Swapping nanobody residues against a CENP-V/GFA domain-containing protein

The target is a CENP-V/GFA domain-containing protein from Gammaproteobacteria.

Target sequence: MVTGSCICNTIEFEVAGDDFEVVQCHCSKCRRITGSTADAMIVVPRNTLTWIKGLESISTYKSENGGGRSFCGNCGGPLPNEDGDVYWVPAGILNGDYKATVKAHIYVGSKLPWEEIGGSAPQYEENVT

Starting nanobody, numbered sequentially along the chain: QVQLVETGGGSVQAGDSLTLSCAASERGIIFLSRGWYRQVPGKEREPVAALESIWGDTNYADSVEGRFTISRDNAKNTMYLRMSSLKPEDTAVYYCAARSISVSSDDSYYWGQGTQVTVSS

All structures and binding effects here are computed predictions, not laboratory measurements.

Q: The binder's CDR2 Trp55 lies against target Lys29, Cys30, Ile33, Tyr61 and Gly67 to Arg69, and hydrogen-bonds to the backbone at Ser63 and Gly67. Binder Gly56 grazes target Asn65, and binder Asp107 has no lasting contact. What does Trp55→Tyr + Gly56→Ser + Asp107→Thr do?

A: Predicted binding is reduced, so the starting design stays. Tyr55 keeps only target Lys29 and Arg69, losing both hydrogen bonds, while Ser56 and Thr107 merely skim the surface. The smaller ring probably cannot fill the tryptophan's site, though this mutant does not isolate that swap.

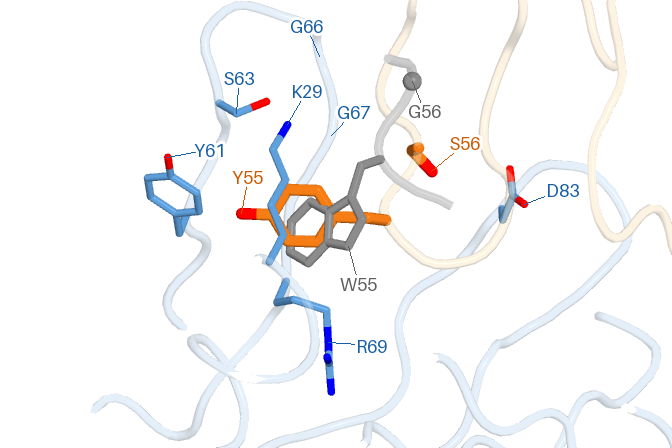
Trp55→Tyr and Gly56→Ser near target Lys29, Tyr61 and Arg69, with old side chains gray, new ones orange and target residues blue. In every panel, a dashed line is a polar contact in that particular model; the description keeps to bonds found in a majority of the models.

Q: The binder's Tyr109, in CDR3, rests on target Val128. How does Tyr109→Ser fare?

A: Predicted binding is essentially unchanged, and the swap is dropped. Serine makes no lasting contact, but binder Leu32 now meets target Val128, which may compensate.

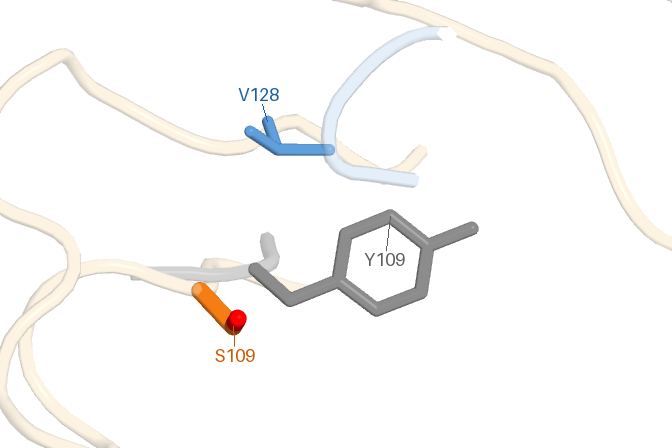
Tyr109→Ser beside target Val128.

Q: Also in CDR3, binder Arg99 leans on target Tyr124. What follows from Arg99→Leu?

A: The mutant is predicted to bind more tightly and becomes the best design so far. Leucine keeps the contact, while binder Ser33 and Tyr37 gain contacts with target Val128 and Thr129, respectively. An uncharged side chain plausibly suits this largely hydrophobic patch better.

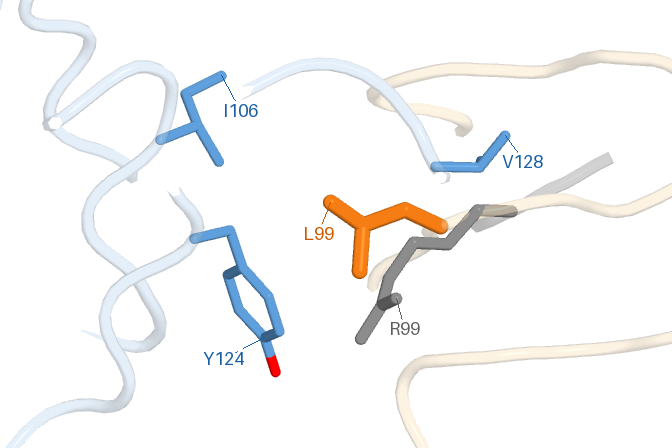
Arg99→Leu among target Ile106, Tyr124 and Val128.

Q: The binder's CDR1 Arg34 brushes target Val128, its Ser108 hydrogen-bonds to target Tyr124, and its Tyr109 now touches both. What is the effect of Arg34→Met + Ser108→Phe + Tyr109→Leu?

A: Predicted binding is improved, and all three swaps are carried forward. Phe108 nestles among target Val23, Lys103, Ala104, Ile106 and Tyr124, while Leu109 keeps the tyrosine's partners. Binder Met34, Ser33 and Tyr37 all form hydrogen bonds with target Asn127. Filling a hydrophobic hollow with Phe108 is a likely contributor, but the credit belongs to the set.

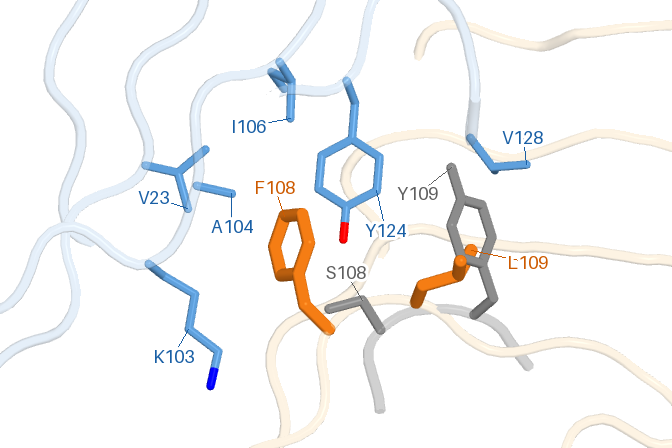
Ser108→Phe and Tyr109→Leu with target Val23, Ile106, Tyr124 and Val128.

Q: Binder Phe108 sits in that hollow, between target Val23, Ile106 and Tyr124. What happens with Phe108→Trp?

A: Predicted binding is much weaker, so phenylalanine stays. Tryptophan still touches target Val23, Lys103 and Ala104 but loses Ile106 and Tyr124, and binder Ser33 and Tyr37 lose their hydrogen bonds to the target. The larger ring probably fits poorly and displaces the neighboring interface.

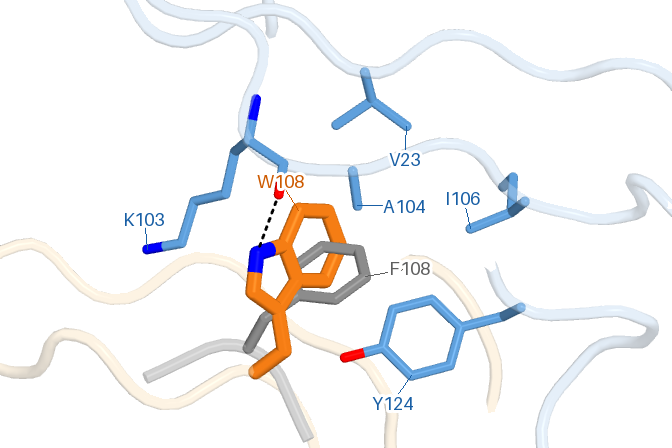
Phe108→Trp among target Val23, Lys103, Ile106 and Tyr124.

Q: The binder's Leu51, in CDR2, only grazes target Tyr107 and Asn127. How does Leu51→Met compare with the best design so far?

A: Predicted binding is about the same, and leucine is kept. Methionine makes the same glancing contacts, suggesting that this position contributes little.

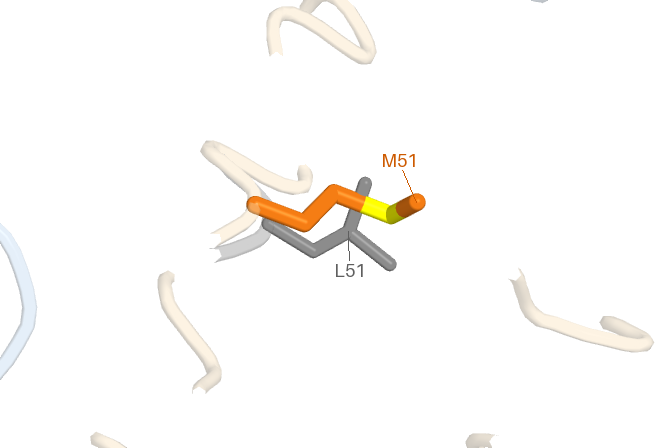
Leu51→Met, with no target residue near enough to draw.

Q: Binder Leu51 still skims target Tyr107 and Asn127. What does Leu51→Ala do?

A: The predicted effect is neutral, and the swap is set aside. Alanine brushes only target Asn127, so leucine's bulk seems dispensable at the interface.

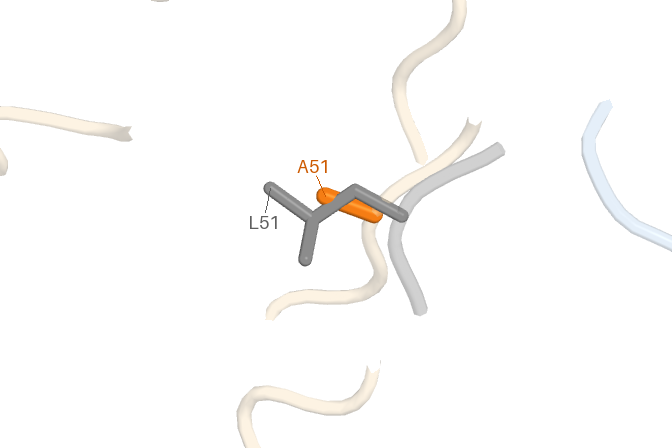
Leu51→Ala, with no target residue within drawing range.

Q: Like Leu51, binder Gly56 and Ala98 touch the target only lightly, at Asn65 and Val128 respectively. What comes of Leu51→His + Gly56→Asp + Ala98→Ser?

A: Predicted binding is effectively unchanged, and none is adopted. Asp56 settles against target Asn65, while His51 and Ser98 remain peripheral. Binder Tyr37 gains a hydrogen bond and Ser33 loses its own, so the changes may cancel.

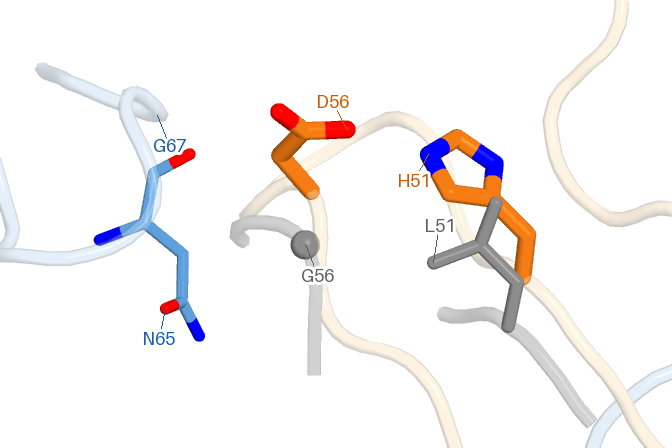
Gly56→Asp and Leu51→His, with target Asn65 and Gly67.

Q: In the binder's CDR3, Leu99 touches target Ile106, Tyr124 and Val128, Ile101 touches target Val23 and Val43, and Phe108 fills its hollow. How does Leu99→Ile + Ile101→Phe + Phe108→His fare?

A: This mutant is predicted to bind far more weakly and is discarded. Phe101 adds target Glu21 and Lys103, but Ile99 loses Ile106, and His108 leaves the hollow for target Pro122 and a hydrogen bond with Tyr124. Lost hydrophobic packing is the likely cost, although no single swap can be blamed.

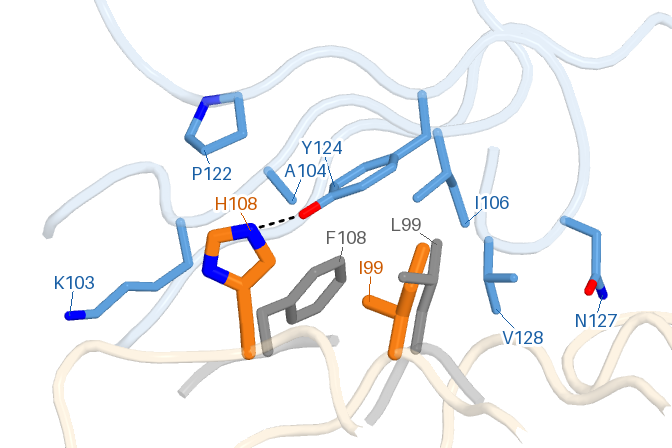
Phe108→His and Leu99→Ile near target Ile106, Pro122, Tyr124 and Val128.

Q: The binder's CDR2 Asp57 forms a salt bridge with target Lys29 and a hydrogen bond with target Asn65. What is the effect of Asp57→Glu?

A: There is no clear change in predicted binding, so aspartate remains. The longer glutamate keeps the salt bridge and lies along Lys29, perhaps offsetting the lost bond to Asn65.

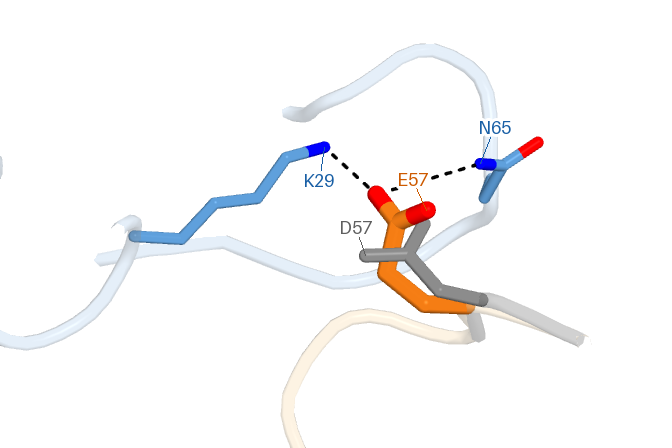
Asp57→Glu beside target Lys29 and Asn65.

Q: With binder Asp57 still paired to target Lys29 and Asn65, what does Asp57→Ser do?

A: Predicted binding holds level, and the swap is not kept. Serine hydrogen-bonds to Lys29, and binder Asn59 gains a hydrogen bond to target Glu126. A polar partner for the lysine appears sufficient, even without a charge.

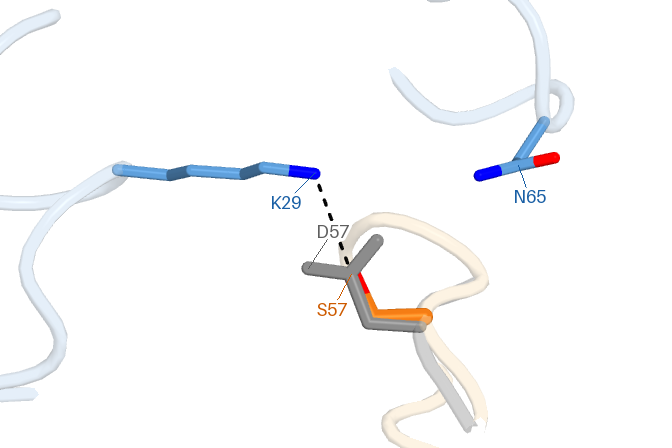
Asp57→Ser beside target Lys29 and Asn65.

Q: Binder Leu99, Ile101 and Phe108 together cover target Val23, Val43, Ile106, Tyr124 and Val128. What happens with Leu99→Phe + Ile101→Thr + Phe108→Pro?

A: The predicted effect is strongly negative, leaving the best design so far in place. Phe99 trades target Val128 for Asn127, Thr101 trades Val43 for Lys103, and Pro108 reaches only Tyr124. Binder Ser33 and Tyr37 also lose their bonds to target Asn127. The vacated hollow probably matters, in keeping with the other replacements of Phe108.

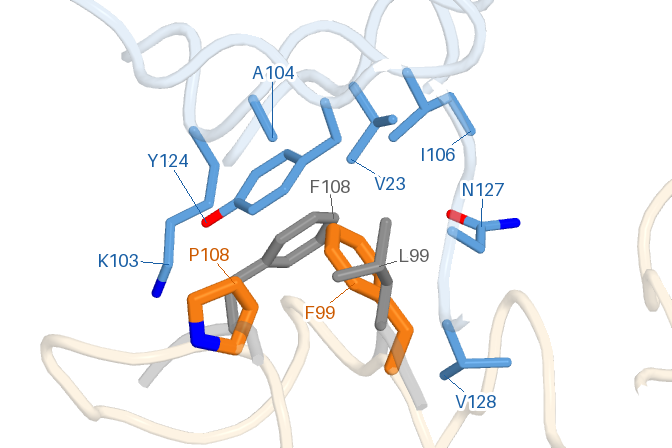
Leu99→Phe and Phe108→Pro among target Val23, Ile106, Tyr124 and Val128.

Q: The binder's Leu32, in CDR1, sits against target Val23 and Trp88. How does Leu32→Ile compare?

A: Predicted binding is stronger, and this becomes the best design so far. Isoleucine keeps only Trp88, and binder Ile101 picks up target Glu21 while other contacts lapse. The contacts do not explain the gain.

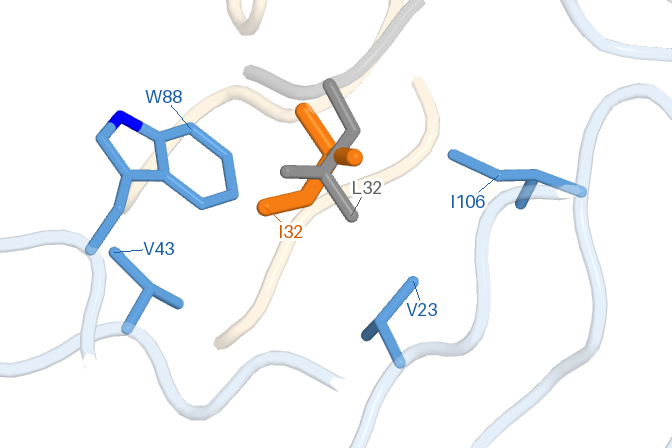
Leu32→Ile near target Val23, Val43 and Trp88.

Q: Nearby, binder Ile30 rests on target Val43 and Val86. What follows from Ile30→Leu?

A: The mutant is predicted to bind more weakly, so the swap is dropped. Leucine keeps both valines and adds target Trp88, and binder Arg27 gains a salt bridge with target Asp85. These added contacts leave the decline unexplained.

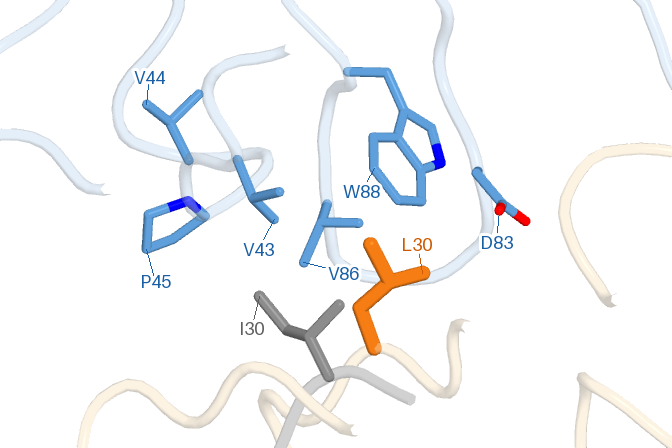
Ile30→Leu near target Val43, Val86 and Trp88.

Q: Binder Ile30 still touches target Val43 and Val86, whereas binder Ile29 and Val103 have no lasting target contact. What does Ile29→Val + Ile30→Tyr + Val103→Pro do?

A: The predicted effect is positive, and all three swaps are kept. Tyr30 covers both valines and also lies against target Asp83 and Trp88, hydrogen-bonding to each. A ring with a polar tip plausibly suits this mixed surface. Val29 and Pro103 stay clear of the target but could shape their loops, so tyrosine cannot take sole credit.

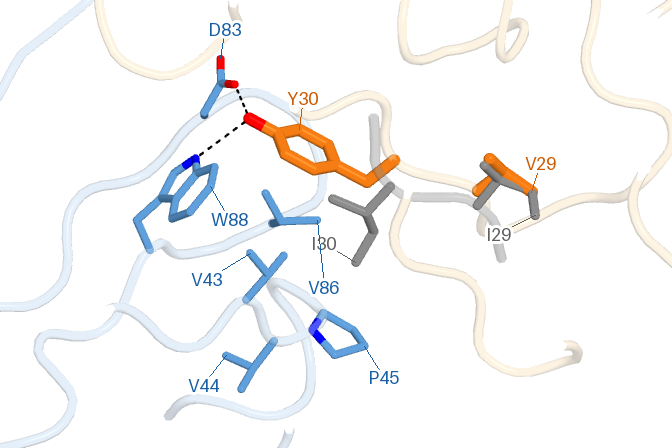
Ile30→Tyr and Ile29→Val with target Val43, Asp83, Val86 and Trp88.

Q: The binder's Ser105, in CDR3, brushes target Lys103. How does Ser105→Arg fare?

A: Predicted binding is roughly unchanged, and serine stays. Arginine forms salt bridges with target Asp19 and Glu21, and binder Asp106 no longer sits close to the like-charged Glu21. Such pairs may gain little if water competes for them.

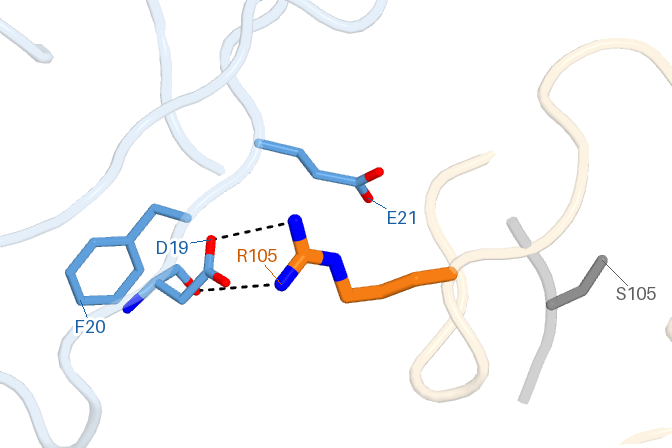
Ser105→Arg beside target Asp19, Phe20 and Glu21.

The best design overall carries Ile29→Val + Ile30→Tyr + Leu32→Ile + Arg34→Met + Arg99→Leu + Val103→Pro + Ser108→Phe + Tyr109→Leu. Its predicted binding is much stronger than the starting nanobody's, and its interface is modelled with confidence.

Final sequence: QVQLVETGGGSVQAGDSLTLSCAASERGVYFISMGWYRQVPGKEREPVAALESIWGDTNYADSVEGRFTISRDNAKNTMYLRMSSLKPEDTAVYYCAALSISPSSDDFLYWGQGTQVTVSS

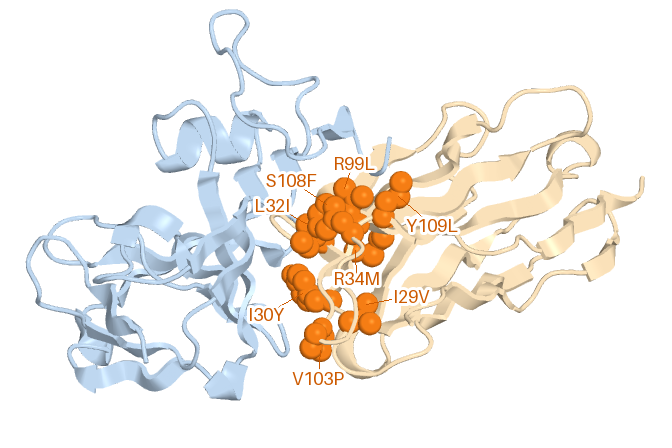
The final complex, with the target pale blue, the binder pale orange and side chains that differ from the start as orange spheres.

Against this target, the predictions favor well-fitted hydrophobic side chains supported by hydrogen bonds. In CDR3, they favor Phe108 in the hollow lined by target Val23, Ile106 and Tyr124, with Leu99 and Leu109 over target Tyr124 and Val128. In CDR2, they favor keeping Trp55 between target Lys29, Tyr61 and Arg69. In CDR1, the best design sets Ile32 against target Trp88 and Tyr30 across target Val43, Asp83 and Val86, while binder Ser33, Met34 and Tyr37 hydrogen-bond to target Asn127.

Binder position 51 tolerates varied side chains, position 57 accepts acidic or small polar ones, and extra salt bridges from position 105 bring no clear predicted gain. The predictions argue against arginine at binder position 99, leucine at 30, and combinations that replace Trp55. Above all, they disfavor giving up Phe108, whether for a larger ring or within sets that put a polar or smaller residue there.